# Tuning a nanobody against a mycobacterial AcrR family regulator

The target, an AcrR family transcriptional regulator from Mycobacteriaceae (possibly just one domain): MCDAAIALLAQDGPRGLSHLKVDRRAGVPDGTTSFYYRTRAALLRGVADQLIRYDAEAFTEAFKDAPTSSGEVIADVLARQILSIREEPQFSRTRARLELTMLATGDPDLAAGFEEMDVSFRALVGQFVLALQSGDVDPAILDEQATVLLAYLGGLIFAFANGSPQVMTRQDIARQMRAVIVGVAAERLGTH

The starting binder, a 124-residue nanobody: QVKLEESGGGSVQTGGSLRLTCAASGRTDIPSAVGWFRQAPGKEREFVSGIYLRVDRTGYADSVKGRFTISRDNAKNTVDLQMNSLKPEDTAIYYCAAAIIVSRMGSAESYDYWGQGTQVTVSS

The predicted pose of the binder on its target:
Amino acid sequence: MCDAAIALLAQDGPRGLSHLKVDRRAGVPDGTTSFYYRTRAALLRGVADQLIRYDAEAFTEAFKDAPTSSGEVIADVLARQILSIREEPQFSRTRARLELTMLATGDPDLAAGFEEMDVSFRALVGQFVLALQSGDVDPAILDEQATVLLAYLGGLIFAFANGSPQVMTRQDIARQMRAVIVGVAAERLGTH
Amino acid sequence: QVKLEESGGGSVQTGGSLRLTCAASGRTDIPSAVGWFRQAPGKEREFVSGIYLRVDRTGYADSVKGRFTISRDNAKNTVDLQMNSLKPEDTAIYYCAAAIIVSRMGSAESYDYWGQGTQVTVSS
Repeated sequence: MCDAAIALLAQDGPRGLSHLKVDRRAGVPDGTTSFYYRTRAALLRGVADQLIRYDAEAFTEAFKDAPTSSGEVIADVLARQILSIREEPQFSRTRARLELTMLATGDPDLAAGFEEMDVSFRALVGQFVLALQSGDVDPAILDEQATVLLAYLGGLIFAFANGSPQVMTRQDIARQMRAVIVGVAAERLGTH
Repeated sequence: QVKLEESGGGSVQTGGSLRLTCAASGRTDIPSAVGWFRQAPGKEREFVSGIYLRVDRTGYADSVKGRFTISRDNAKNTVDLQMNSLKPEDTAIYYCAAAIIVSRMGSAESYDYWGQGTQVTVSS
């Protein structure tokens, strides 16, 4: 049911999502989705929870045999996850997530679910920023590095979910992530 | 692989205090999110407290708010749970859990790495 709803959101946006359309696309009896999700809000929350679960599973698998303290490993994992957006199923999942985040403005429960995932992802990015440091660094610089990197990653995610023709390798993305970190530090310190 | 080890369990009387510690072992750091769960005999495992590392965000089950404090020690690379004003109903095996990405802090399904547990016993 949730995978059918993800596909409908990705393809047709919010107007394409209804309990009946989910039932028809999933090949289940009419009324099945309403039995599990009594309202549209409940259906949207269920889809969001499934998308969040897919993301968590992907990151767990990606780090299964690799240290999370390695900046090189984290950069490679993030680059692979971003590039995967160009292909199914990540293309549809990412598009569905973007649609749901736009809807969340009018739905506090939906917004809260995405906020929690966002906090968790910010923590991972913070770990990456820290892994690239040599020695102690001003916490304000670390925070700016994380903030700017998050903006950069968000831009890539949006572009690939909208079918950007930009050709980028895994190494290109990883290098650009490091360049953001280095550039923020250089600009802050270069004012001397 | 992340390996988690709990320590600090034991027996205390009602009103006492204990401090539990969760440490990552081997060559890996603790992932970006840590949770404490507990399981009393005959009951389901329940959320106690959680913390997102590298951001200032913590969470607590209603039953422990104001009595328990979760914190992080960057120097030791550990996550601690300070348990004050302990009650007999706090008696359980306490588990440390961690994940790279957490979909919901209070859900055990969100956590991928688990310690073996440490016993906490609070006597009347």

The site is mostly helical. The nanobody's CDR3 lies against hydrophobic target residues such as A56, F59, M117, F121 and L124, with the acidic D49 and E116 also within reach. CDR2 sits along target V119 to G126, and CDR1 approaches the loop around target T68.

Numbering is sequential along each chain, not an antibody scheme. Every structure and binding effect here is computed, not measured. Each variant carries mutations in the binder and is compared with the template, the best design so far.

## 1. R27->I + R54->S + S103->E

Relative to the template, R27->I + R54->S + S103->E weakens the predicted association. In the template, R27 in CDR1 grazes target P67, R54 in CDR2 rests on target G126, and S103 in CDR3 brushes target I52 and E116. The variant cannot be placed reliably, so the loss can't be traced to a contact. The template stays.

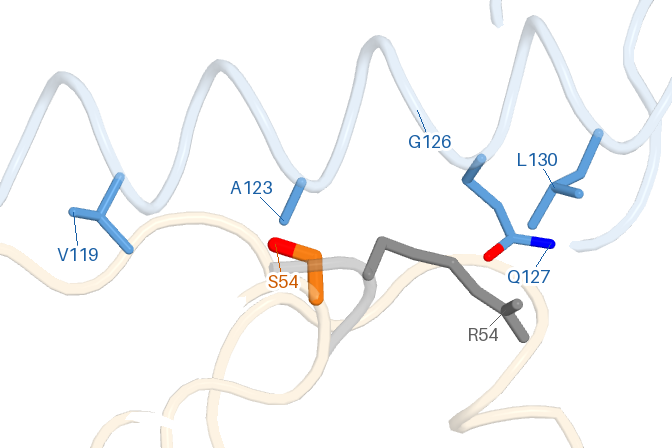
R54->S near target A123, G126 and Q127, with the old side chain gray, the new one orange and target residues blue. Each close-up shows one of several predicted models, with close polar atoms joined by dashes; the description keeps to bonds found in a majority of the models.

## 2. R27->I + S103->E

With R27->I + S103->E in place, predicted binding falls sharply, again without a dependable pose. The pair is dropped. This is variant 1 with R54 retained, and the larger loss hints that serine suits position 54 better than arginine in this background.

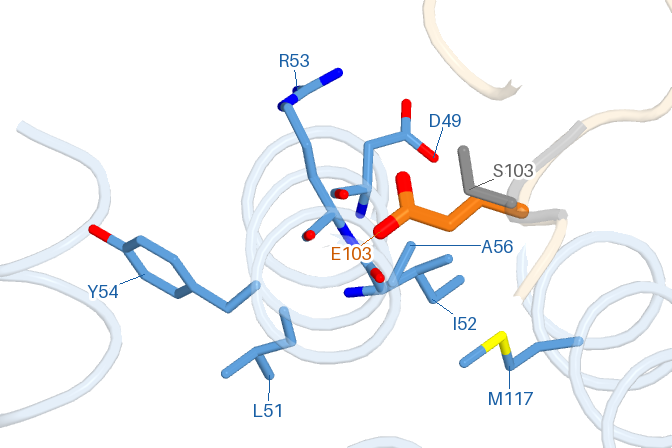
S103->E near target D49, I52 and R53, with the variant laid onto the earlier pose.

## 3. Y52->H + L53->F + R54->K

Predicted binding after Y52->H + L53->F + R54->K is much weaker, so CDR2 stays as it is. Binder Y52 normally hydrogen bonds to target E116 and lies against V119 and S120, while binder L53 skims target A123. The shorter histidine may fill the tyrosine's place poorly, but with three mutations and an uncertain pose that is a guess.

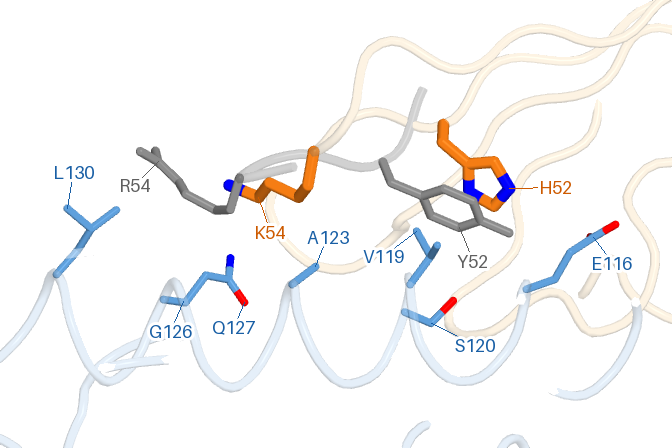
Y52->H and R54->K beside target E116, V119, S120 and G126.

## 4. M105->Y

M105->Y, applied to this binder, is predicted to yield a far looser complex and is discarded. This CDR3 methionine hydrogen bonds to target E116 through its backbone, which tyrosine could also do, so the contacts don't explain the loss. The variant has no trustworthy pose; perhaps the rigid ring disturbs the loop.

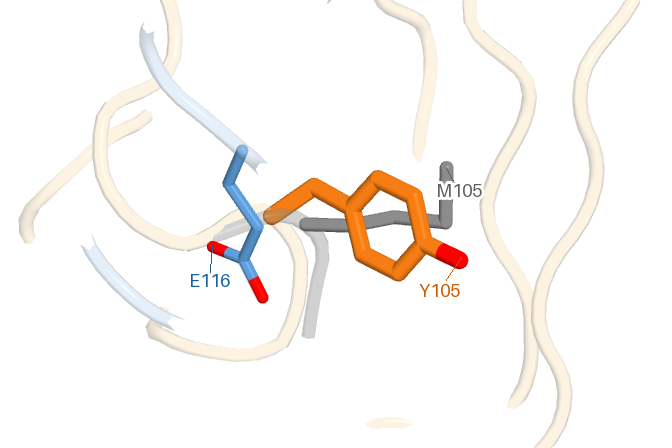
M105->Y next to target E116.

## 5. R57->L

Relative to the template, R57->L greatly weakens the modelled association, and the arginine stays. R57 in CDR2 leans on target V119, seemingly a fine partner for leucine, yet no convincing pose emerges. The arginine's charge or reach may matter near the acidic target residues E115 and E116.

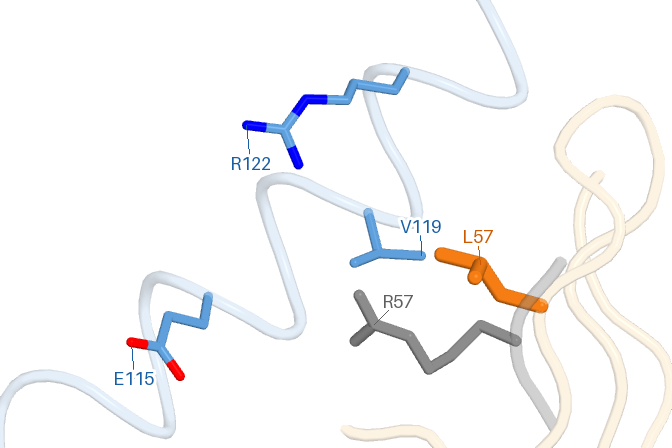
R57->L near target E115, V119 and R122.

## 6. D29->A + R54->S + S103->T

With D29->A + R54->S + S103->T in place, predicted binding rises a long way, making this the new template. Binder S54 keeps the contact with target G126 and adds hydrogen bonds to Q127, including its backbone. Binder T103 settles against target I52, plausibly helped by its extra methyl.

In CDR1, A29 only grazes target F63 and T68, but it removes a charge from beside a fairly hydrophobic surface. The gain comes despite losing the salt bridge from binder R104 to target D49, and no single mutation can take the credit.

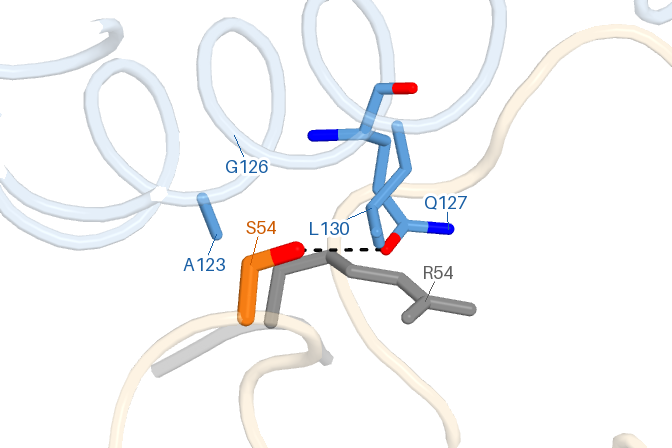
R54->S beside target A123, G126, Q127 and L130.

## 7. R27->I + P31->L + I101->L

Predicted binding after R27->I + P31->L + I101->L is stronger, and all three carry forward. Where R27 only skimmed the target loop, I27 nestles against target A66, T68 and S69. Binder L31 lightly touches target L124 and Q127, and L101 meets the same hydrophobic patch as I101 did.

Binder I30 also trades target Q127 for F63, while binder Y52 loses its hydrogen bond to target E116. A better seated CDR1 is the likeliest explanation. Since R27->I also appears in variants 1 and 2, its companions and background evidently matter.

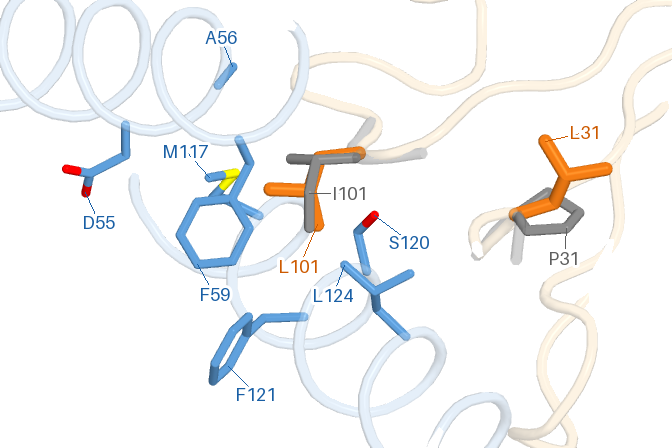
I101->L and P31->L, with target F59, M117, F121 and L124.

## 8. L31->I + L53->Y + T103->Y

L31->I + L53->Y + T103->Y, applied to this binder, yields a design predicted to be about equivalent, so the template stays. Positions 31 and 53 keep their partners. Binder Y103 extends beyond target I52 to R53 and A56, so there is room for a large side chain, but the added contact brings no net gain in this combination.

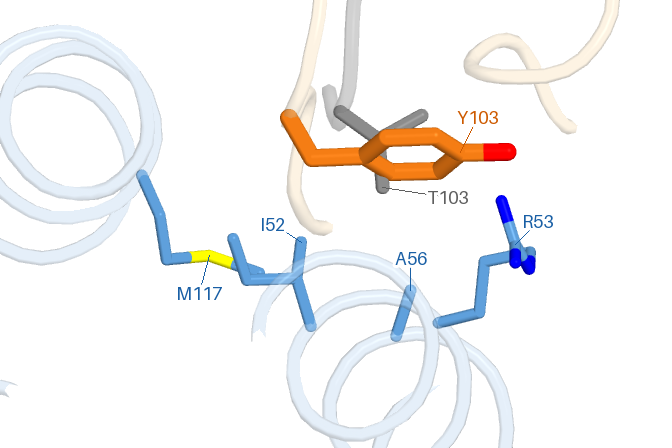
T103->Y against target I52, R53 and A56.

## 9. A29->S

Relative to the template, A29->S severely weakens the predicted association and leaves the pose unresolved. A29, which stays, is now loosely surrounded by target residues including I74, L124, F128 and A131. A hydroxyl there may shed water without finding a good partner. That would fit the earlier gain when aspartate was replaced.

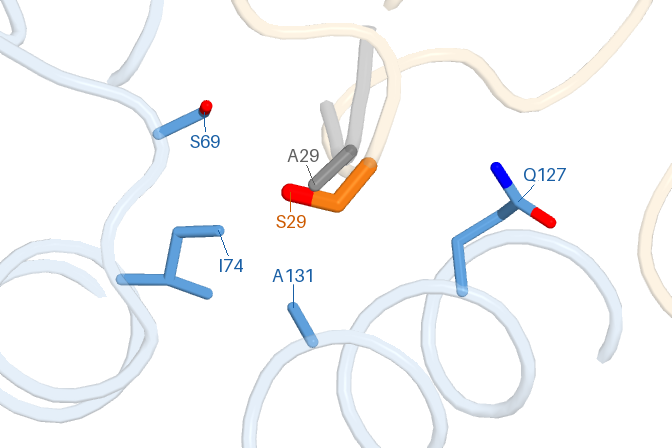
A29->S near target S69, I74, Q127 and A131, with the variant laid onto the earlier pose.

## 10. L101->I

With L101->I in place, predicted binding stays about level, and leucine is kept. Both isomers contact target A56, F59, M117, S120, F121 and L124, so the patch seems indifferent to where the side chain branches. This reversal also suggests that the gain in variant 7 comes from CDR1.

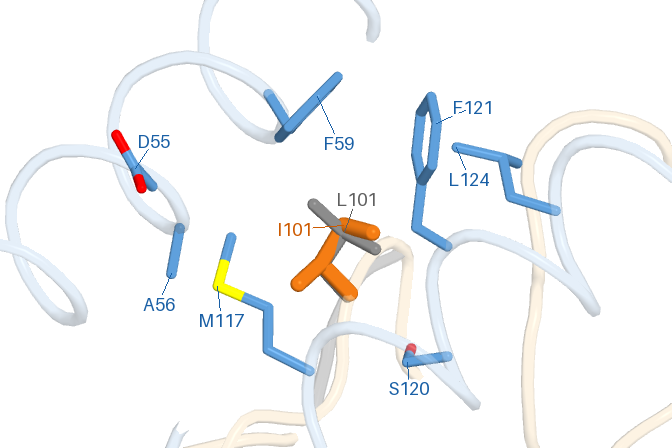
L101->I among target A56, F59, M117, F121 and L124.

## 11. S54->F

Predicted binding after S54->F is stronger, and the template is updated. The serine's hydrogen bond, by now to the backbone of target A123, is lost. The ring covers target G126 and reaches L142 and A146, while binder Y52 regains its bond to target E116. Glycine leaves open space on a helix, and filling it with a flat hydrophobic group probably outweighs the lost polar contact.

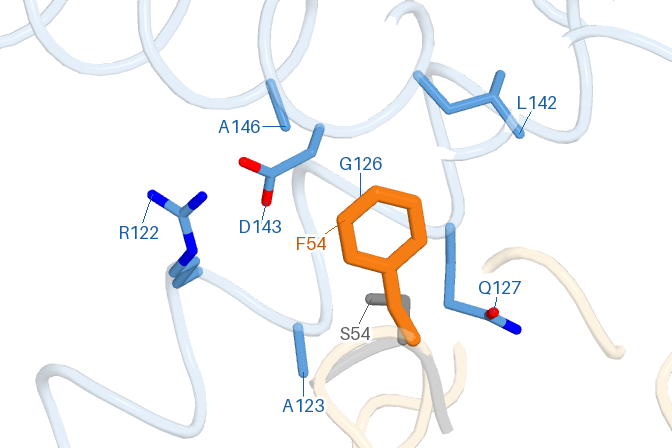
S54->F beside target G126, L142 and A146.

## 12. L53->E + T103->E

L53->E + T103->E, applied to this binder, yields a tighter predicted complex and becomes the template. Binder E53 lies against target Q127, as the leucine did. Binder E103 stretches along target D49, I52 and M117 and forms a salt bridge with target R53. The backbones of binder T28 and L31 gain hydrogen bonds to target Q127, while binder Y52 again lets go of target E116.

The salt bridge is an attractive explanation, but it isn't isolated. E103 also appears in the weaker variants 1 and 2, so any benefit may depend on the surrounding loops.

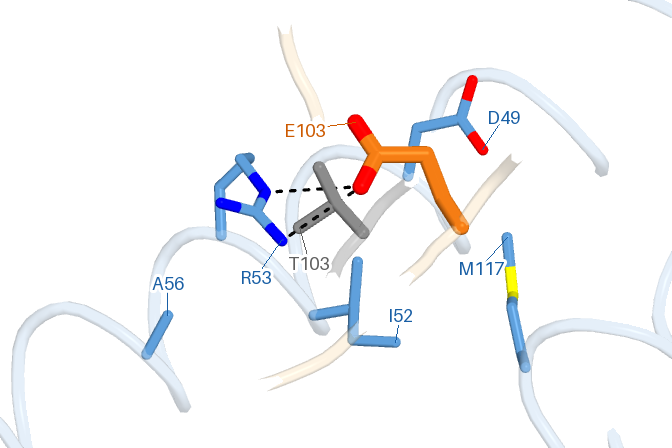
T103->E near target D49, I52, R53 and M117.

## 13. L31->Y + Y52->S + V102->L

Relative to the template, L31->Y + Y52->S + V102->L drastically weakens the predicted association and is dropped. Binder L31 and V102 make backbone hydrogen bonds to target Q127 and S120, which larger side chains could displace. Serine, meanwhile, is probably too small to cover target V119 and S120 as Y52 does. Without a reliable pose, these remain possibilities.

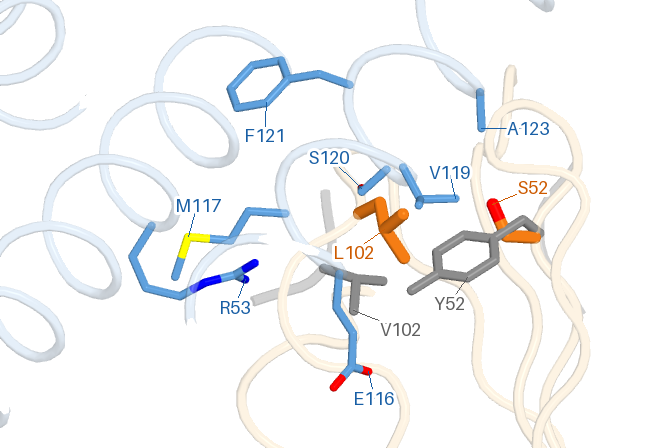
V102->L and Y52->S near target E116, V119 and S120, with the variant laid onto the earlier pose.

## 14. S32->F + Y52->Q + E53->Y

With S32->F + Y52->Q + E53->Y in place, predicted binding falls steeply, and the template stands. In CDR1, S32 hydrogen bonds to target S120; F32 cannot, and instead meets target T68, L124 and Q127. Binder Q52 bonds to target S120 but gives up V119, and binder Y53 moves to target L130.

The pose shifts, pulling binder I27 and I30 off target F63. The ring at 32 may be too bulky for the original seating.

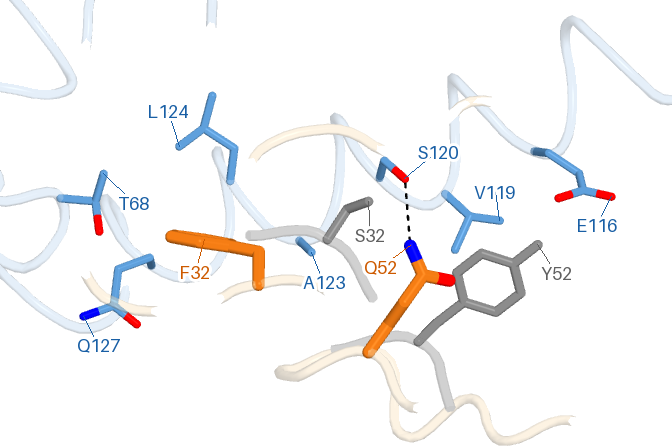
S32->F and Y52->Q, with target T68, S120, L124 and Q127.

## 15. S32->L + Y52->D + F54->Y

Predicted binding after S32->L + Y52->D + F54->Y is far weaker, with no settled pose, so none is kept. Leucine removes the hydroxyl that bonds to target S120, and aspartate replaces a ring with a negative charge near target E116. Binder Y54 would bring a hydroxyl toward target L130, L142 and A146. Any of these could contribute.

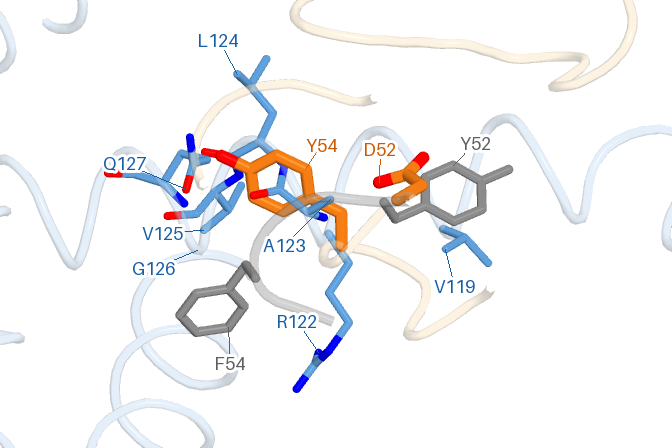
F54->Y and Y52->D near target V119, A123 and G126, with the variant laid onto the earlier pose.

## 16. S32->T + L101->A + D112->R

S32->T + L101->A + D112->R, applied to this binder, is predicted to yield a much looser complex in a different pose, and is set aside. Binder L101, which contacts target I52, D55, S120, F121 and L124, becomes an alanine that just skims target V119 and A123. In CDR3, D112 has a salt bridge to target R53, whereas R112 pairs with target E116. Binder T32 moves from target S120 to A123 and Q127. Losing both a hydrophobic anchor and a charge pair plausibly unseats the binder.

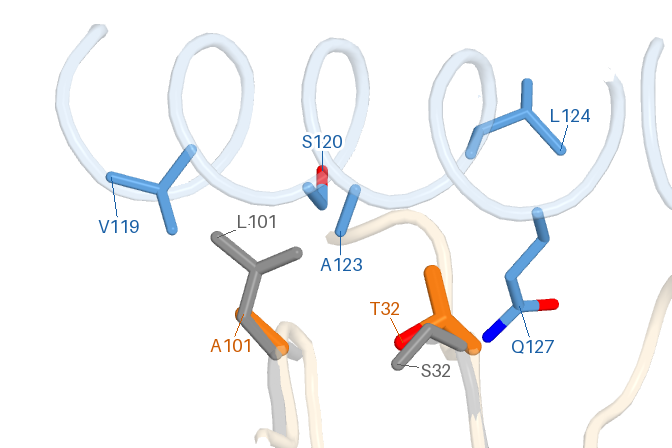
L101->A and S32->T near target S120, A123 and L124, with the old binder laid onto the new pose.

## The best design

Variant 12 is the best overall, with a confidently modelled interface and far stronger predicted binding than the start. It carries R27->I + D29->A + P31->L + L53->E + R54->F + I101->L + S103->E.

Its sequence: QVKLEESGGGSVQTGGSLRLTCAASGITAILSAVGWFRQAPGKEREFVSGIYEFVDRTGYADSVKGRFTISRDNAKNTVDLQMNSLKPEDTAIYYCAAAILVERMGSAESYDYWGQGTQVTVSS

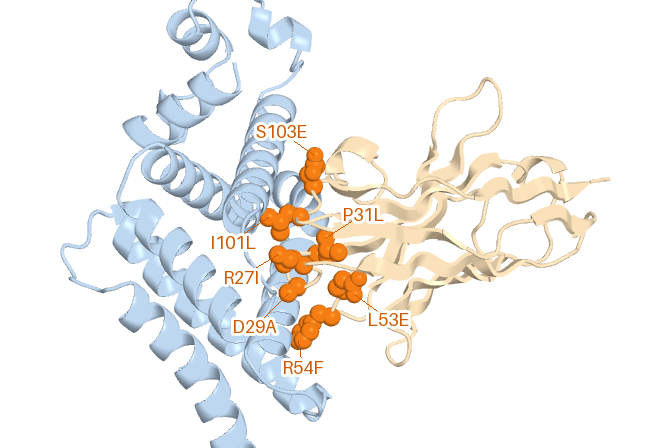
The final complex, with the target pale blue, the binder pale orange and side chains that differ from the start as orange spheres.

## What the predictions favor

This target appears to want hydrophobic anchors from all three binder loops. The predictions favor isoleucines at 27 and 30 against target F63, phenylalanine at 54 over target G126 and L142, and leucine or isoleucine at 101 against target F121 and L124. Position 29 does best with alanine.

Around these, the favored design pairs binder E103 and D112 with target R53, binder R57 with target E115, and binder R104 with target D49, though R104 also sits near the like charge of target R45. Binder S32 hydrogen bonds to target S120, and backbone bonds to target E116, S120 and Q127 hold the loops in place.

The clearest things to avoid are serine at 29, leucine at 57 and tyrosine at 105, each a large predicted loss on its own. Every variant that replaces binder S32 or Y52, or shrinks 101, also fares badly, though always alongside other mutations.